# Designing an antibody Fv against a TonB C-terminal domain-containing protein from Burkholderiales

Target sequence: MACPKQVTPQVPEQAIEDGTSGTVKAELHIQGGKVTRVNILSGPRIFHAAVRAAVGRYGCAANDQEMVAVQDFTFKVD

Starting Fv, numbered sequentially along each chain: VH: EVQLQQSGAELVKPGASVKLSCTSSGFTNPDTFMQWVKQRPEEGLEWIGRILLLNLNTKYDPKFQGKATITVDTSSNTAYLQLNSLTSEDTALYYCTRGGTKRGRVMEYWGQGTLVTVSA VL: DIQMTQSPASLSASVGETVTITCRASGNINNKLSWFQQKQGKSPQLLVYSASNLADGVPSRFSGSGSGTQYSLKINSLQPEDFGTYYCQHRNVDRRTFGGGTKLEIK

Predicted starting complex, target first:
Amino acid sequence: MACPKQVTPQVPEQAIEDGTSGTVKAELHIQGGKVTRVNILSGPRIFHAAVRAAVGRYGCAANDQEMVAVQDFTFKVD
Amino acid sequence: EVQLQQSGAELVKPGASVKLSCTSSGFTNPDTFMQWVKQRPEEGLEWIGRILLLNLNTKYDPKFQGKATITVDTSSNTAYLQLNSLTSEDTALYYCTRGGTKRGRVMEYWGQGTLVTVSA
Amino acid sequence: DIQMTQSPASLSASVGETVTITCRASGNINNKLSWFQQKQGKSPQLLVYSASNLADGVPSRFSGSGSGTQYSLKINSLQPEDFGTYYCQHRNVDRRTFGGGTKLEIK
Repeated sequence: MACPKQVTPQVPEQAIEDGTSGTVKAELHIQGGKVTRVNILSGPRIFHAAVRAAVGRYGCAANDQEMVAVQDFTFKVD
Repeated sequence: EVQLQQSGAELVKPGASVKLSCTSSGFTNPDTFMQWVKQRPEEGLEWIGRILLLNLNTKYDPKFQGKATITVDTSSNTAYLQLNSLTSEDTALYYCTRGGTKRGRVMEYWGQGTLVTVSA
Repeated sequence: DIQMTQSPASLSASVGETVTITCRASGNINNKLSWFQQKQGKSPQLLVYSASNLADGVPSRFSGSGSGTQYSLKINSLQPEDFGTYYCQHRNVDRRTFGGGTKLEIK
């Protein structure tokens, strides 16, 4: 999967306050160089909005056909 | 290790404003809160508010809404507390406090305090 | 809003004694509670975070415990440097709330 522009999700304030870490596994649907749909496969709900916001800003290789990729996003809060 | 150095004592008149500073030396972590705490003579601790260094978002205790403004200059690692419309109730020792590298959410490091005296 | 009730307000004890200070919250605070020590004329210092975790450099004679709405700080075998005022503090994403404090004096 080729997305040369990627955005790192920002750790939510609530996760910082709670000391919550976790990994979100997301399925990305890519068409026309953009992520058009995101399915969260697993991981704590507290991070889901941050993942959706980040992948919505991805720049990917243009393709008329829908491409599907899976990506893990690890959030560490001590 | 983190050290917090606060600005010197202030003697101010009722109705005035004052701006206190707190400079952090050493390690910096954006997942850290900078916070301010008030202590009137012979009284306990009162939380004023905090700013999250990651995004500069602030939160205040409702008693200090409109009274206090917390800002940060990240290039100098300095937090500020501005107090407006001072009255005798604002006479107190003001502490800055911040989290550490691993515990940004707790008040791990404390400044030495700045005494503000409001006198006619 | 969560209210924190700290008891006792003051306590006299001798070196070598064991003391317990309590903090009760008006609602469940899910272990988001810290304990601070403030010696006369000094800044507060963190002792315990998240109810039971000792901060770096804090002697093992200090321990925190509790859950839900009731939390305690225990000091085993008091030392001369332990006298001062102790505060509990609850935290959440919106605010921090201090207890009223417990002054620990030498008998």

The structures and effects on binding described here are presumably reasonable estimates, but all are computed and none is measured.

## Around the target's acidic helix

The first round puts leucine in place of heavy-chain Arg50 and aspartate in place of light-chain Asn92. The pair is predicted to impair binding severely relative to the starting design, which remains the reference, the best design so far. Arg50 forms a salt bridge with the target's Glu13, and Asn92 grazes the target's Glu17. The variant cannot be placed reliably on the target, so its contacts are unknown. Removing a positive charge and adding a negative one could each be costly beside these glutamates.

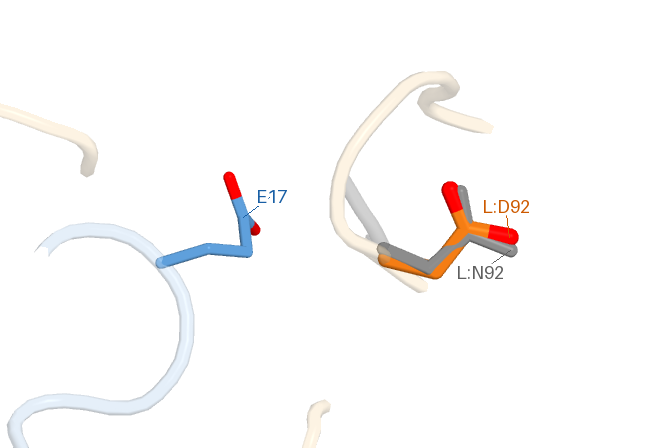
Aspartate in place of light-chain Asn92 near the target's Glu17, with the variant laid onto the earlier pose, the old side chain gray, the new one orange and target residues blue. Only one of the repeated predictions is pictured each time, with dashes for its possible hydrogen bonds; the text counts only contacts that most of the models share.

The next round tries serine in place of light-chain Asn92, alone. The predicted effect is negative, and the reference stands. Again no dependable binding arrangement emerges. Serine adds no charge, and the asparagine's faint contact with the target's Glu17 does not explain the loss.

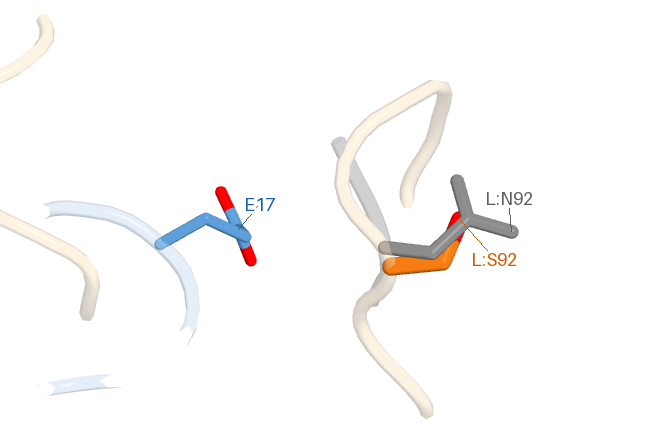
Serine in place of light-chain Asn92, with the target's Glu17.

Leucine in place of light-chain Lys32 is predicted to impair binding greatly and is discarded. The lysine lies against the target's Asp18 and forms a salt bridge with it, whereas the variant's position on the target is uncertain. Leucine can mimic the hydrocarbon stem of lysine but not its charged tip, so the charge is probably what matters.

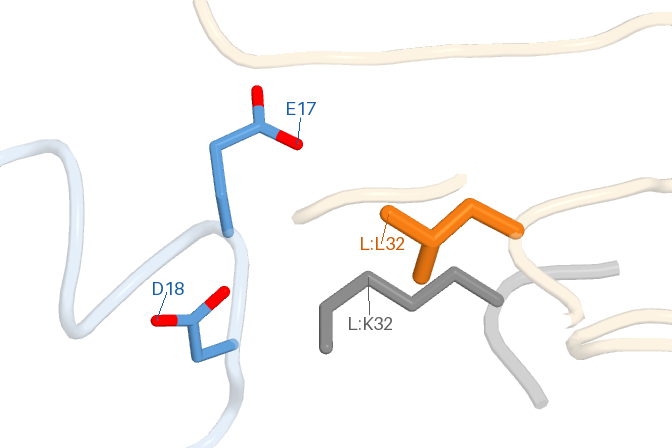
Leucine in place of light-chain Lys32, with the target's Glu17 and Asp18.

## The heavy-chain H2 and H3 loops

With phenylalanine in place of heavy-chain Leu54 and tyrosine in place of heavy-chain Asn57, the predicted effect is strongly negative, and neither is kept. In the reference, Leu54 only brushes the target's Gln10, Val11 and Ile16, while Asn57 hydrogen-bonds to its Glu13. The variant yields no trustworthy complex. The rings may crowd H2, or the hydrogen bond may be lost.

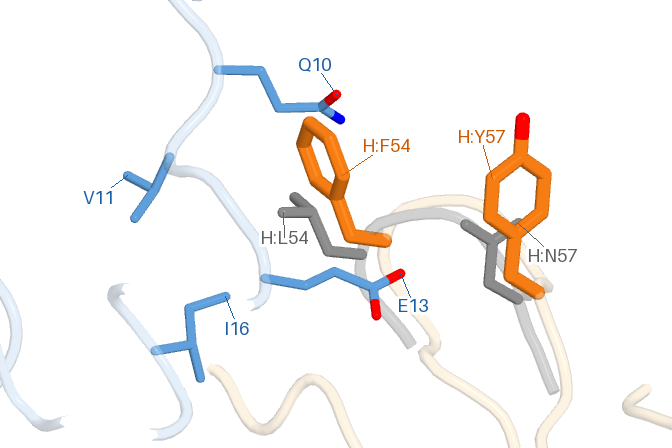
Phenylalanine in place of heavy-chain Leu54 and tyrosine in place of heavy-chain Asn57, laid onto the earlier pose, with the target's Gln10, Val11, Glu13 and Ile16.

Arginine in place of heavy-chain Thr101 leaves predicted binding about the same, so the reference is retained. Neither side chain makes lasting contact with the target, although neighboring heavy-chain Lys102 stops resting against the target's Asp78. Extra positive charge seems to offer little when it has no partner.

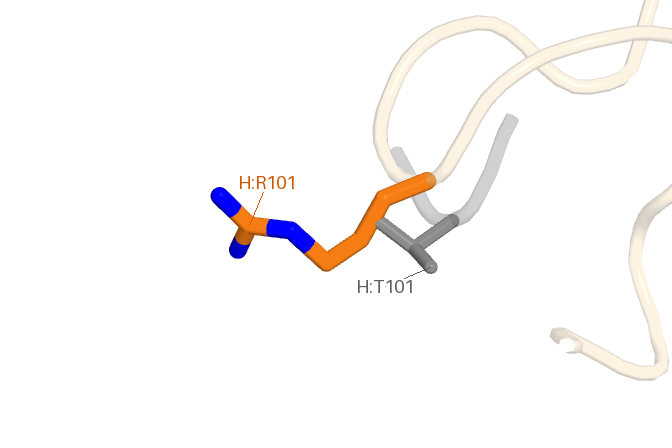
Arginine in place of heavy-chain Thr101, with no target residue close enough to be drawn.

Another round combines phenylalanine in place of heavy-chain Leu54 with tyrosine in place of light-chain Arg96. This is predicted to impair binding sharply and is set aside. Arg96 forms a salt bridge with the target's Glu17, which neutral tyrosine cannot reproduce, and the variant's placement is unresolved. Lost charge is a plausible cause, but phenylalanine at position 54 has now appeared in two unfavorable pairs and may contribute.

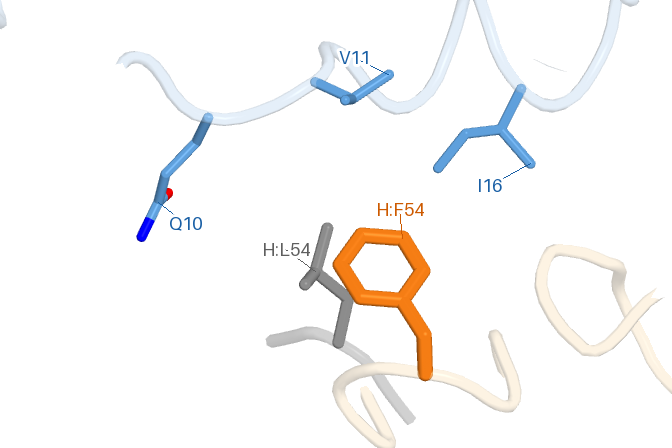
Phenylalanine in place of heavy-chain Leu54, with the target's Gln10, Val11 and Ile16.

Phenylalanine in place of heavy-chain Leu52, together with aspartate in place of heavy-chain Asn55, has a large negative predicted effect. The starting design is still the reference. Its Leu52 nestles against the target's Glu13 and Ile16, and its Asn55 hydrogen-bonds to Glu13. With no reliable structure for the variant, the causes are conjecture: the ring may be too large, and the aspartate may repel the glutamate.

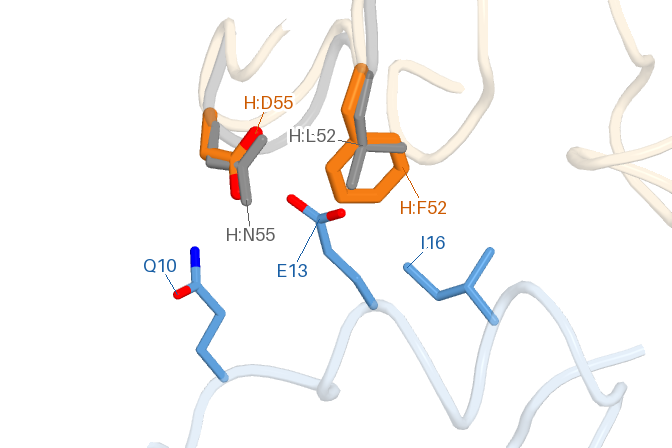
Phenylalanine in place of heavy-chain Leu52 and aspartate in place of heavy-chain Asn55, laid onto the earlier pose, with the target's Gln10, Glu13 and Ile16.

Glutamine in place of heavy-chain Leu54, with aspartate in place of heavy-chain Glu108, is predicted to improve binding. Both mutations enter the new reference. Where leucine merely skimmed the surface, Gln54 lies against the target's Gln10 and hydrogen-bonds to the backbone of its Val11. Heavy-chain Asp31 also gains contact with Val11. An amide suits the polar backbone of a loop, and position 108 has no stable target contact before or after. Glutamine is therefore the likelier contributor, though this round does not isolate it.

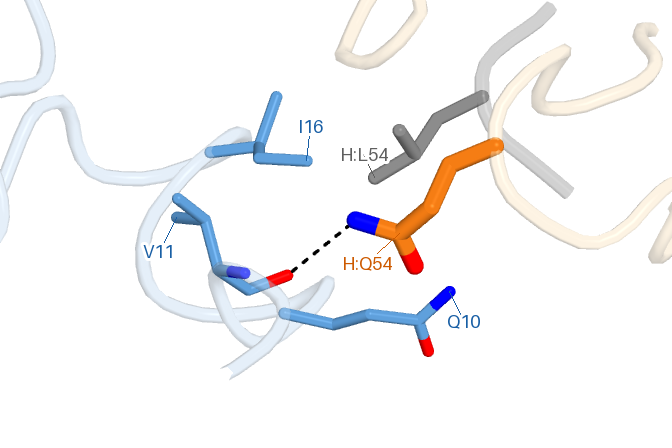
Glutamine in place of heavy-chain Leu54, with the target's Gln10, Val11 and Ile16.

For tyrosine in place of heavy-chain Arg50 and glycine in place of heavy-chain Asn55, the predicted effect is negative, and both are dropped. Tyr50 reaches the target's Glu13 with a hydrogen bond instead of a salt bridge. Position 55 trades a marginal contact with Glu13 for one with the target's Gln10. Light-chain Val93 gains contact with Glu13, but heavy-chain Asp31 and Arg105 lose their packing against the target's Val11 and Ile16, respectively. A neutral donor may be a weaker partner for glutamate, and glycine may loosen the loop.

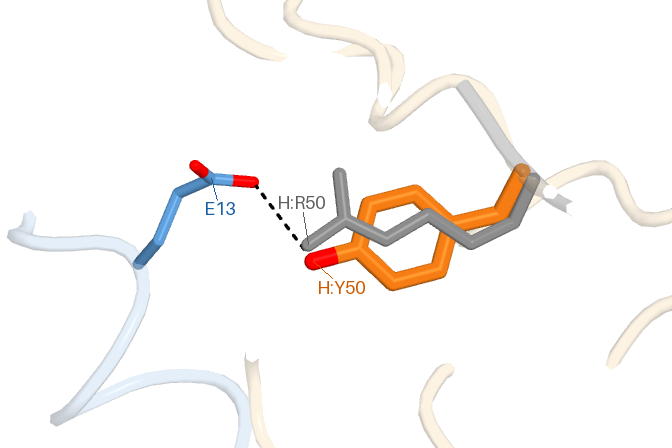
Tyrosine in place of heavy-chain Arg50, with the target's Glu13.

Glycine in place of heavy-chain Arg103 is predicted to impair binding, leaving the reference unchanged. Either residue has only glancing contact with the target's Asp78. The losses lie elsewhere: heavy-chain Arg105 no longer packs against the target's Ile16, nor light-chain Lys32 against its Asp18. Glycine may make H3 more flexible, and it also removes a positive charge near an acidic surface.

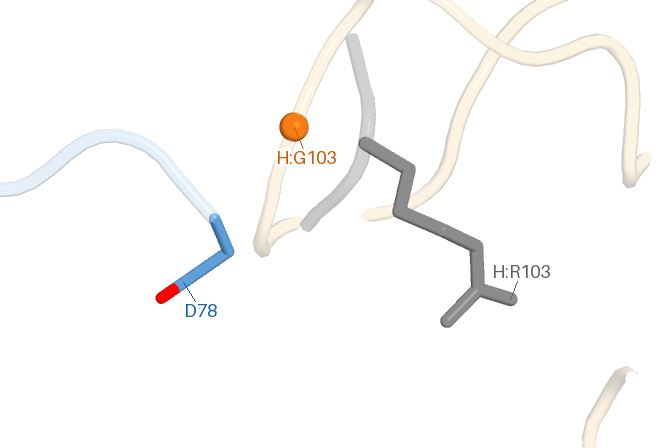
Glycine in place of heavy-chain Arg103, with the target's Asp78.

## The heavy-chain H1 loop and its neighbors

The following round introduces histidine in place of heavy-chain Asp31 and leucine in place of heavy-chain Gln54. The predicted effect is roughly neutral, and the reference is kept. His31 retains the aspartate's contact with the target's Ile16 and reaches its Val77 instead of Val11. Leu54 gives up the backbone hydrogen bond to Val11 and the packing against the target's Gln10. Light-chain Val93 picks up the target's Glu13, while heavy-chain Lys102 and Arg105 lose contact with its Asp78 and Ile16, respectively. A gain at position 31 may be offsetting a loss at 54.

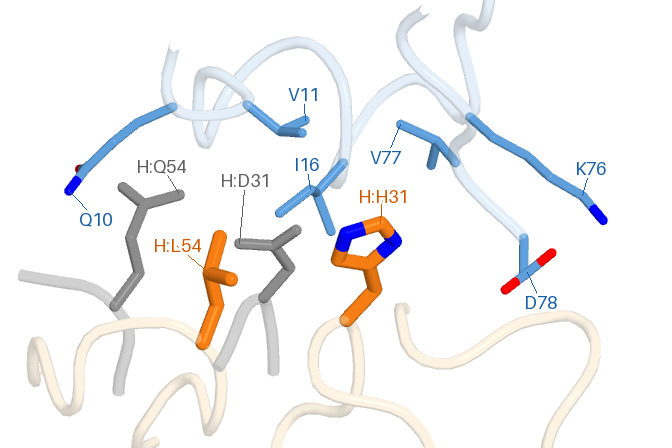
Histidine in place of heavy-chain Asp31 and leucine in place of heavy-chain Gln54, with target residues including Gln10, Val11, Ile16 and Val77.

Leucine in place of heavy-chain Asp31 and leucine in place of heavy-chain Met34 are together predicted to improve binding, and this variant becomes the reference. Leu31 keeps the contacts with the target's Val11 and Ile16 and adds its Val77. These side chains are all hydrophobic, so leucine should suit them better than a carboxylate does. Heavy-chain Gln54 now also packs against Val11, and heavy-chain Lys59 forms a salt bridge with the target's Glu13, although heavy-chain Lys102 leaves its Asp78. Position 34 makes no persistent target contact in either design, but it may contribute indirectly.

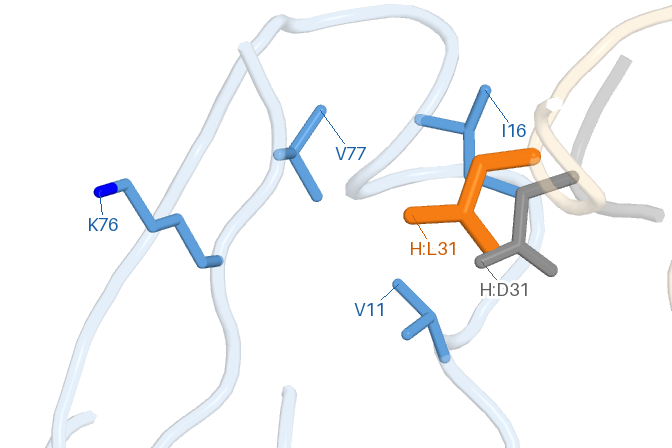
Leucine in place of heavy-chain Asp31, with the target's Val11, Ile16, Lys76 and Val77.

## Contacts along the target from Gln10 to Gly19

With leucine in place of heavy-chain Val106, the predicted effect is positive, and the mutation is carried into the reference. Neither residue engages the target steadily, but adjacent heavy-chain Arg105 gains a hydrogen bond to the backbone of the target's Glu17. The larger side chain may help from behind the interface by settling H3 so that the arginine is better placed.

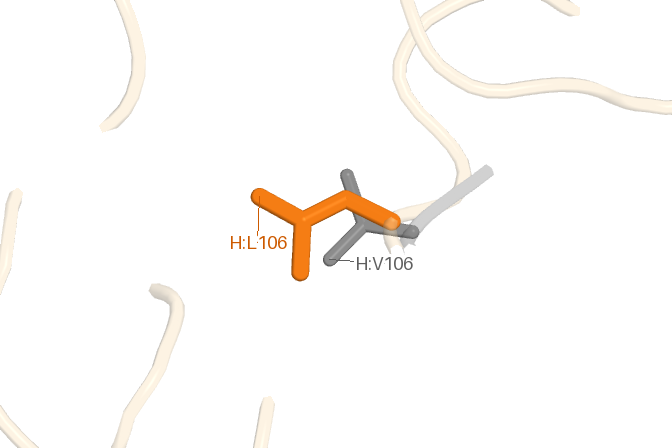
Leucine in place of heavy-chain Val106, with no target residue near enough to be drawn.

Aspartate in place of heavy-chain Asn55, paired with tryptophan in place of heavy-chain Arg105, is predicted to impair binding and is not adopted. In the reference, Asn55 hydrogen-bonds to the target's Gln10. Asp55 instead brings a negative charge close to the target's Glu13, while heavy-chain Gln54 takes over hydrogen bonding to Gln10. Arg105 packs against the target's Ile16 and Glu17, hydrogen-bonds to the Glu17 backbone and forms a salt bridge with its Asp78. Tryptophan lies against the target's Ile16 and Gly19 but makes neither polar link. Repulsion and lost polar contacts could both contribute.

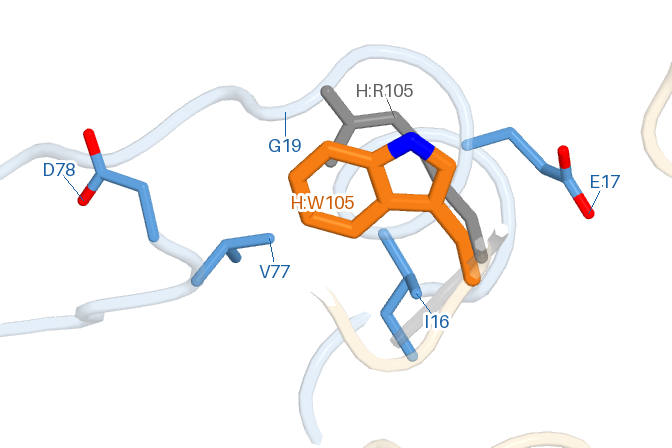
Tryptophan in place of heavy-chain Arg105, with target residues including Ile16, Glu17, Gly19 and Asp78.

Leucine in place of heavy-chain Gln54, this time alone, has a strongly negative predicted effect, so glutamine stays. Leucine only skims the target's Val11 and Ile16, losing the packing against its Gln10 and the hydrogen bond to the Val11 backbone. Heavy-chain Asn55 also loses its hydrogen bond to Gln10, and heavy-chain Lys59 its salt bridge with the target's Glu13. This isolates the value of Gln54 in the current reference, where it appears to anchor H2. The neutral outcome alongside His31 suggests that the cost depends on the surrounding residues.

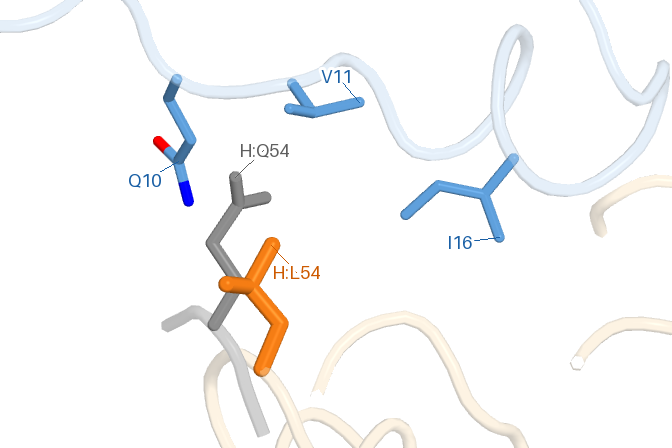
Leucine in place of heavy-chain Gln54, with the target's Gln10, Val11 and Ile16.

Combining leucine in place of heavy-chain Gln54 with serine in place of heavy-chain Asn57 is also predicted to impair binding greatly, and the reference holds. Ser57 preserves the hydrogen bond to the target's Glu13, and heavy-chain Asn55 switches to that residue from the target's Gln10. However, the Gln54 hydrogen bond and the heavy-chain Lys59 salt bridge disappear again, as does the bond from heavy-chain Arg105 to the target's Glu17 backbone. Leu54 alone already brings a large predicted loss, so serine evidently fails to rescue it but need not be harmful itself.

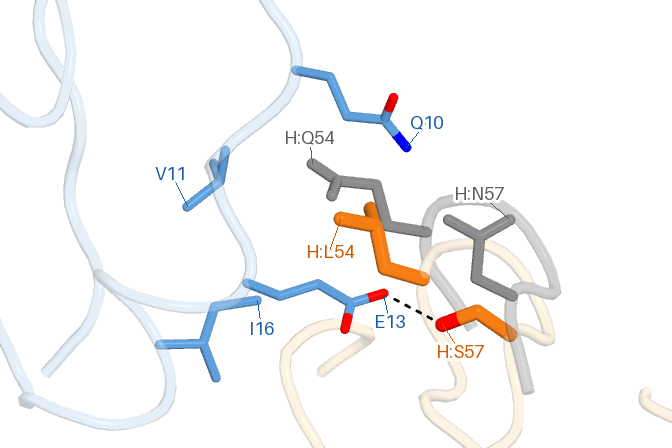
Leucine in place of heavy-chain Gln54 and serine in place of heavy-chain Asn57, with the target's Gln10, Val11, Glu13 and Ile16.

For lysine in place of heavy-chain Arg105 and arginine in place of light-chain Lys32, the predicted effect is negative, and neither is retained. Arg32 keeps the salt bridge with the target's Asp18 but not the close packing. Lys105 holds none of the arginine's contacts with the target's Ile16, Glu17 and Asp78. Both mutations conserve charge, so shape probably matters: arginine's broad guanidinium group can link partners that lysine's single amino group may not span.

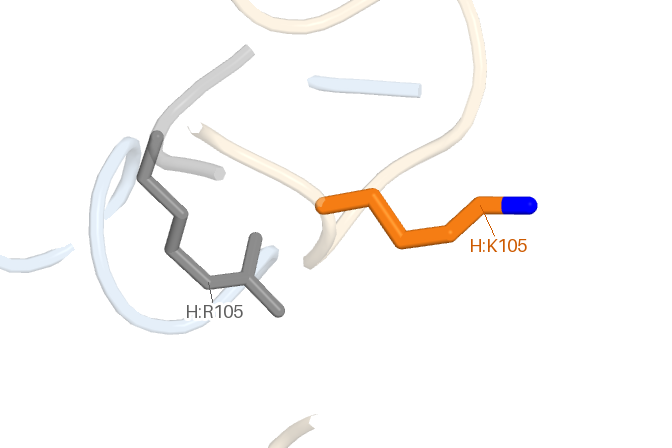
Lysine in place of heavy-chain Arg105, with the old binder laid onto the new pose and no target residue close enough to be drawn.

## The whole interface

The best design is the reference established by leucine in place of heavy-chain Val106. It differs from the start at heavy-chain Leu31, Leu34, Gln54, Leu106 and Asp108, and its light chain is unchanged. It is predicted to bind far better than the starting design, with a confidently modelled interface.

Final Fv: VH: EVQLQQSGAELVKPGASVKLSCTSSGFTNPLTFLQWVKQRPEEGLEWIGRILLQNLNTKYDPKFQGKATITVDTSSNTAYLQLNSLTSEDTALYYCTRGGTKRGRLMDYWGQGTLVTVSA VL: DIQMTQSPASLSASVGETVTITCRASGNINNKLSWFQQKQGKSPQLLVYSASNLADGVPSRFSGSGSGTQYSLKINSLQPEDFGTYYCQHRNVDRRTFGGGTKLEIK

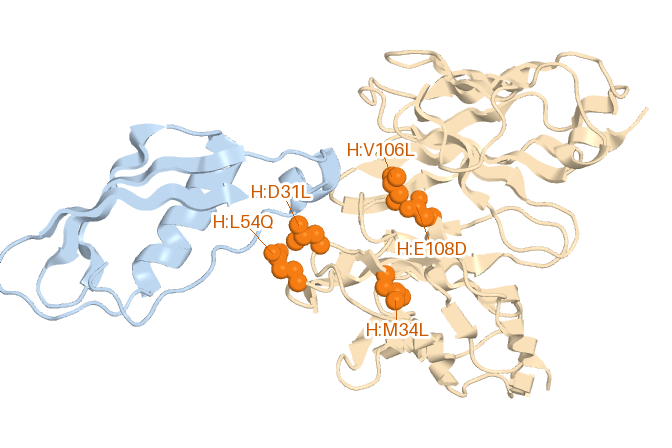
The whole final complex, with the target pale blue, the binder pale orange and the side chains that differ from the start as orange spheres.

The predictions favor positive side chains facing the target's acidic helix: heavy-chain Arg50 and Lys59 for Glu13, light-chain Arg91 and Arg96 for Glu17, and light-chain Lys32 for Asp18. They favor arginine at heavy-chain position 105, linking the helix to the target's Asp78, with leucine beside it at 106.

The target's hydrophobic patch appears to want nonpolar partners, with heavy-chain Leu31 spanning Val11, Ile16 and Val77, and heavy-chain Phe33 and Leu52 against Ile16. Light-chain Val93 adds packing against the target's Glu13 and Gln14. Next to the patch, the predictions favor neutral hydrogen-bonding side chains, above all heavy-chain Gln54 for the Val11 backbone, along with heavy-chain Asn55 for Gln10 and Asn57 for Glu13.

They disfavor removing paired positive charges, adding aspartate near the helix, introducing aromatic rings into H2 and placing glycine at heavy-chain position 103, although much of this evidence comes from paired mutations. Even a residue with little direct contact, such as light-chain Asn92, can be predicted to be costly to replace.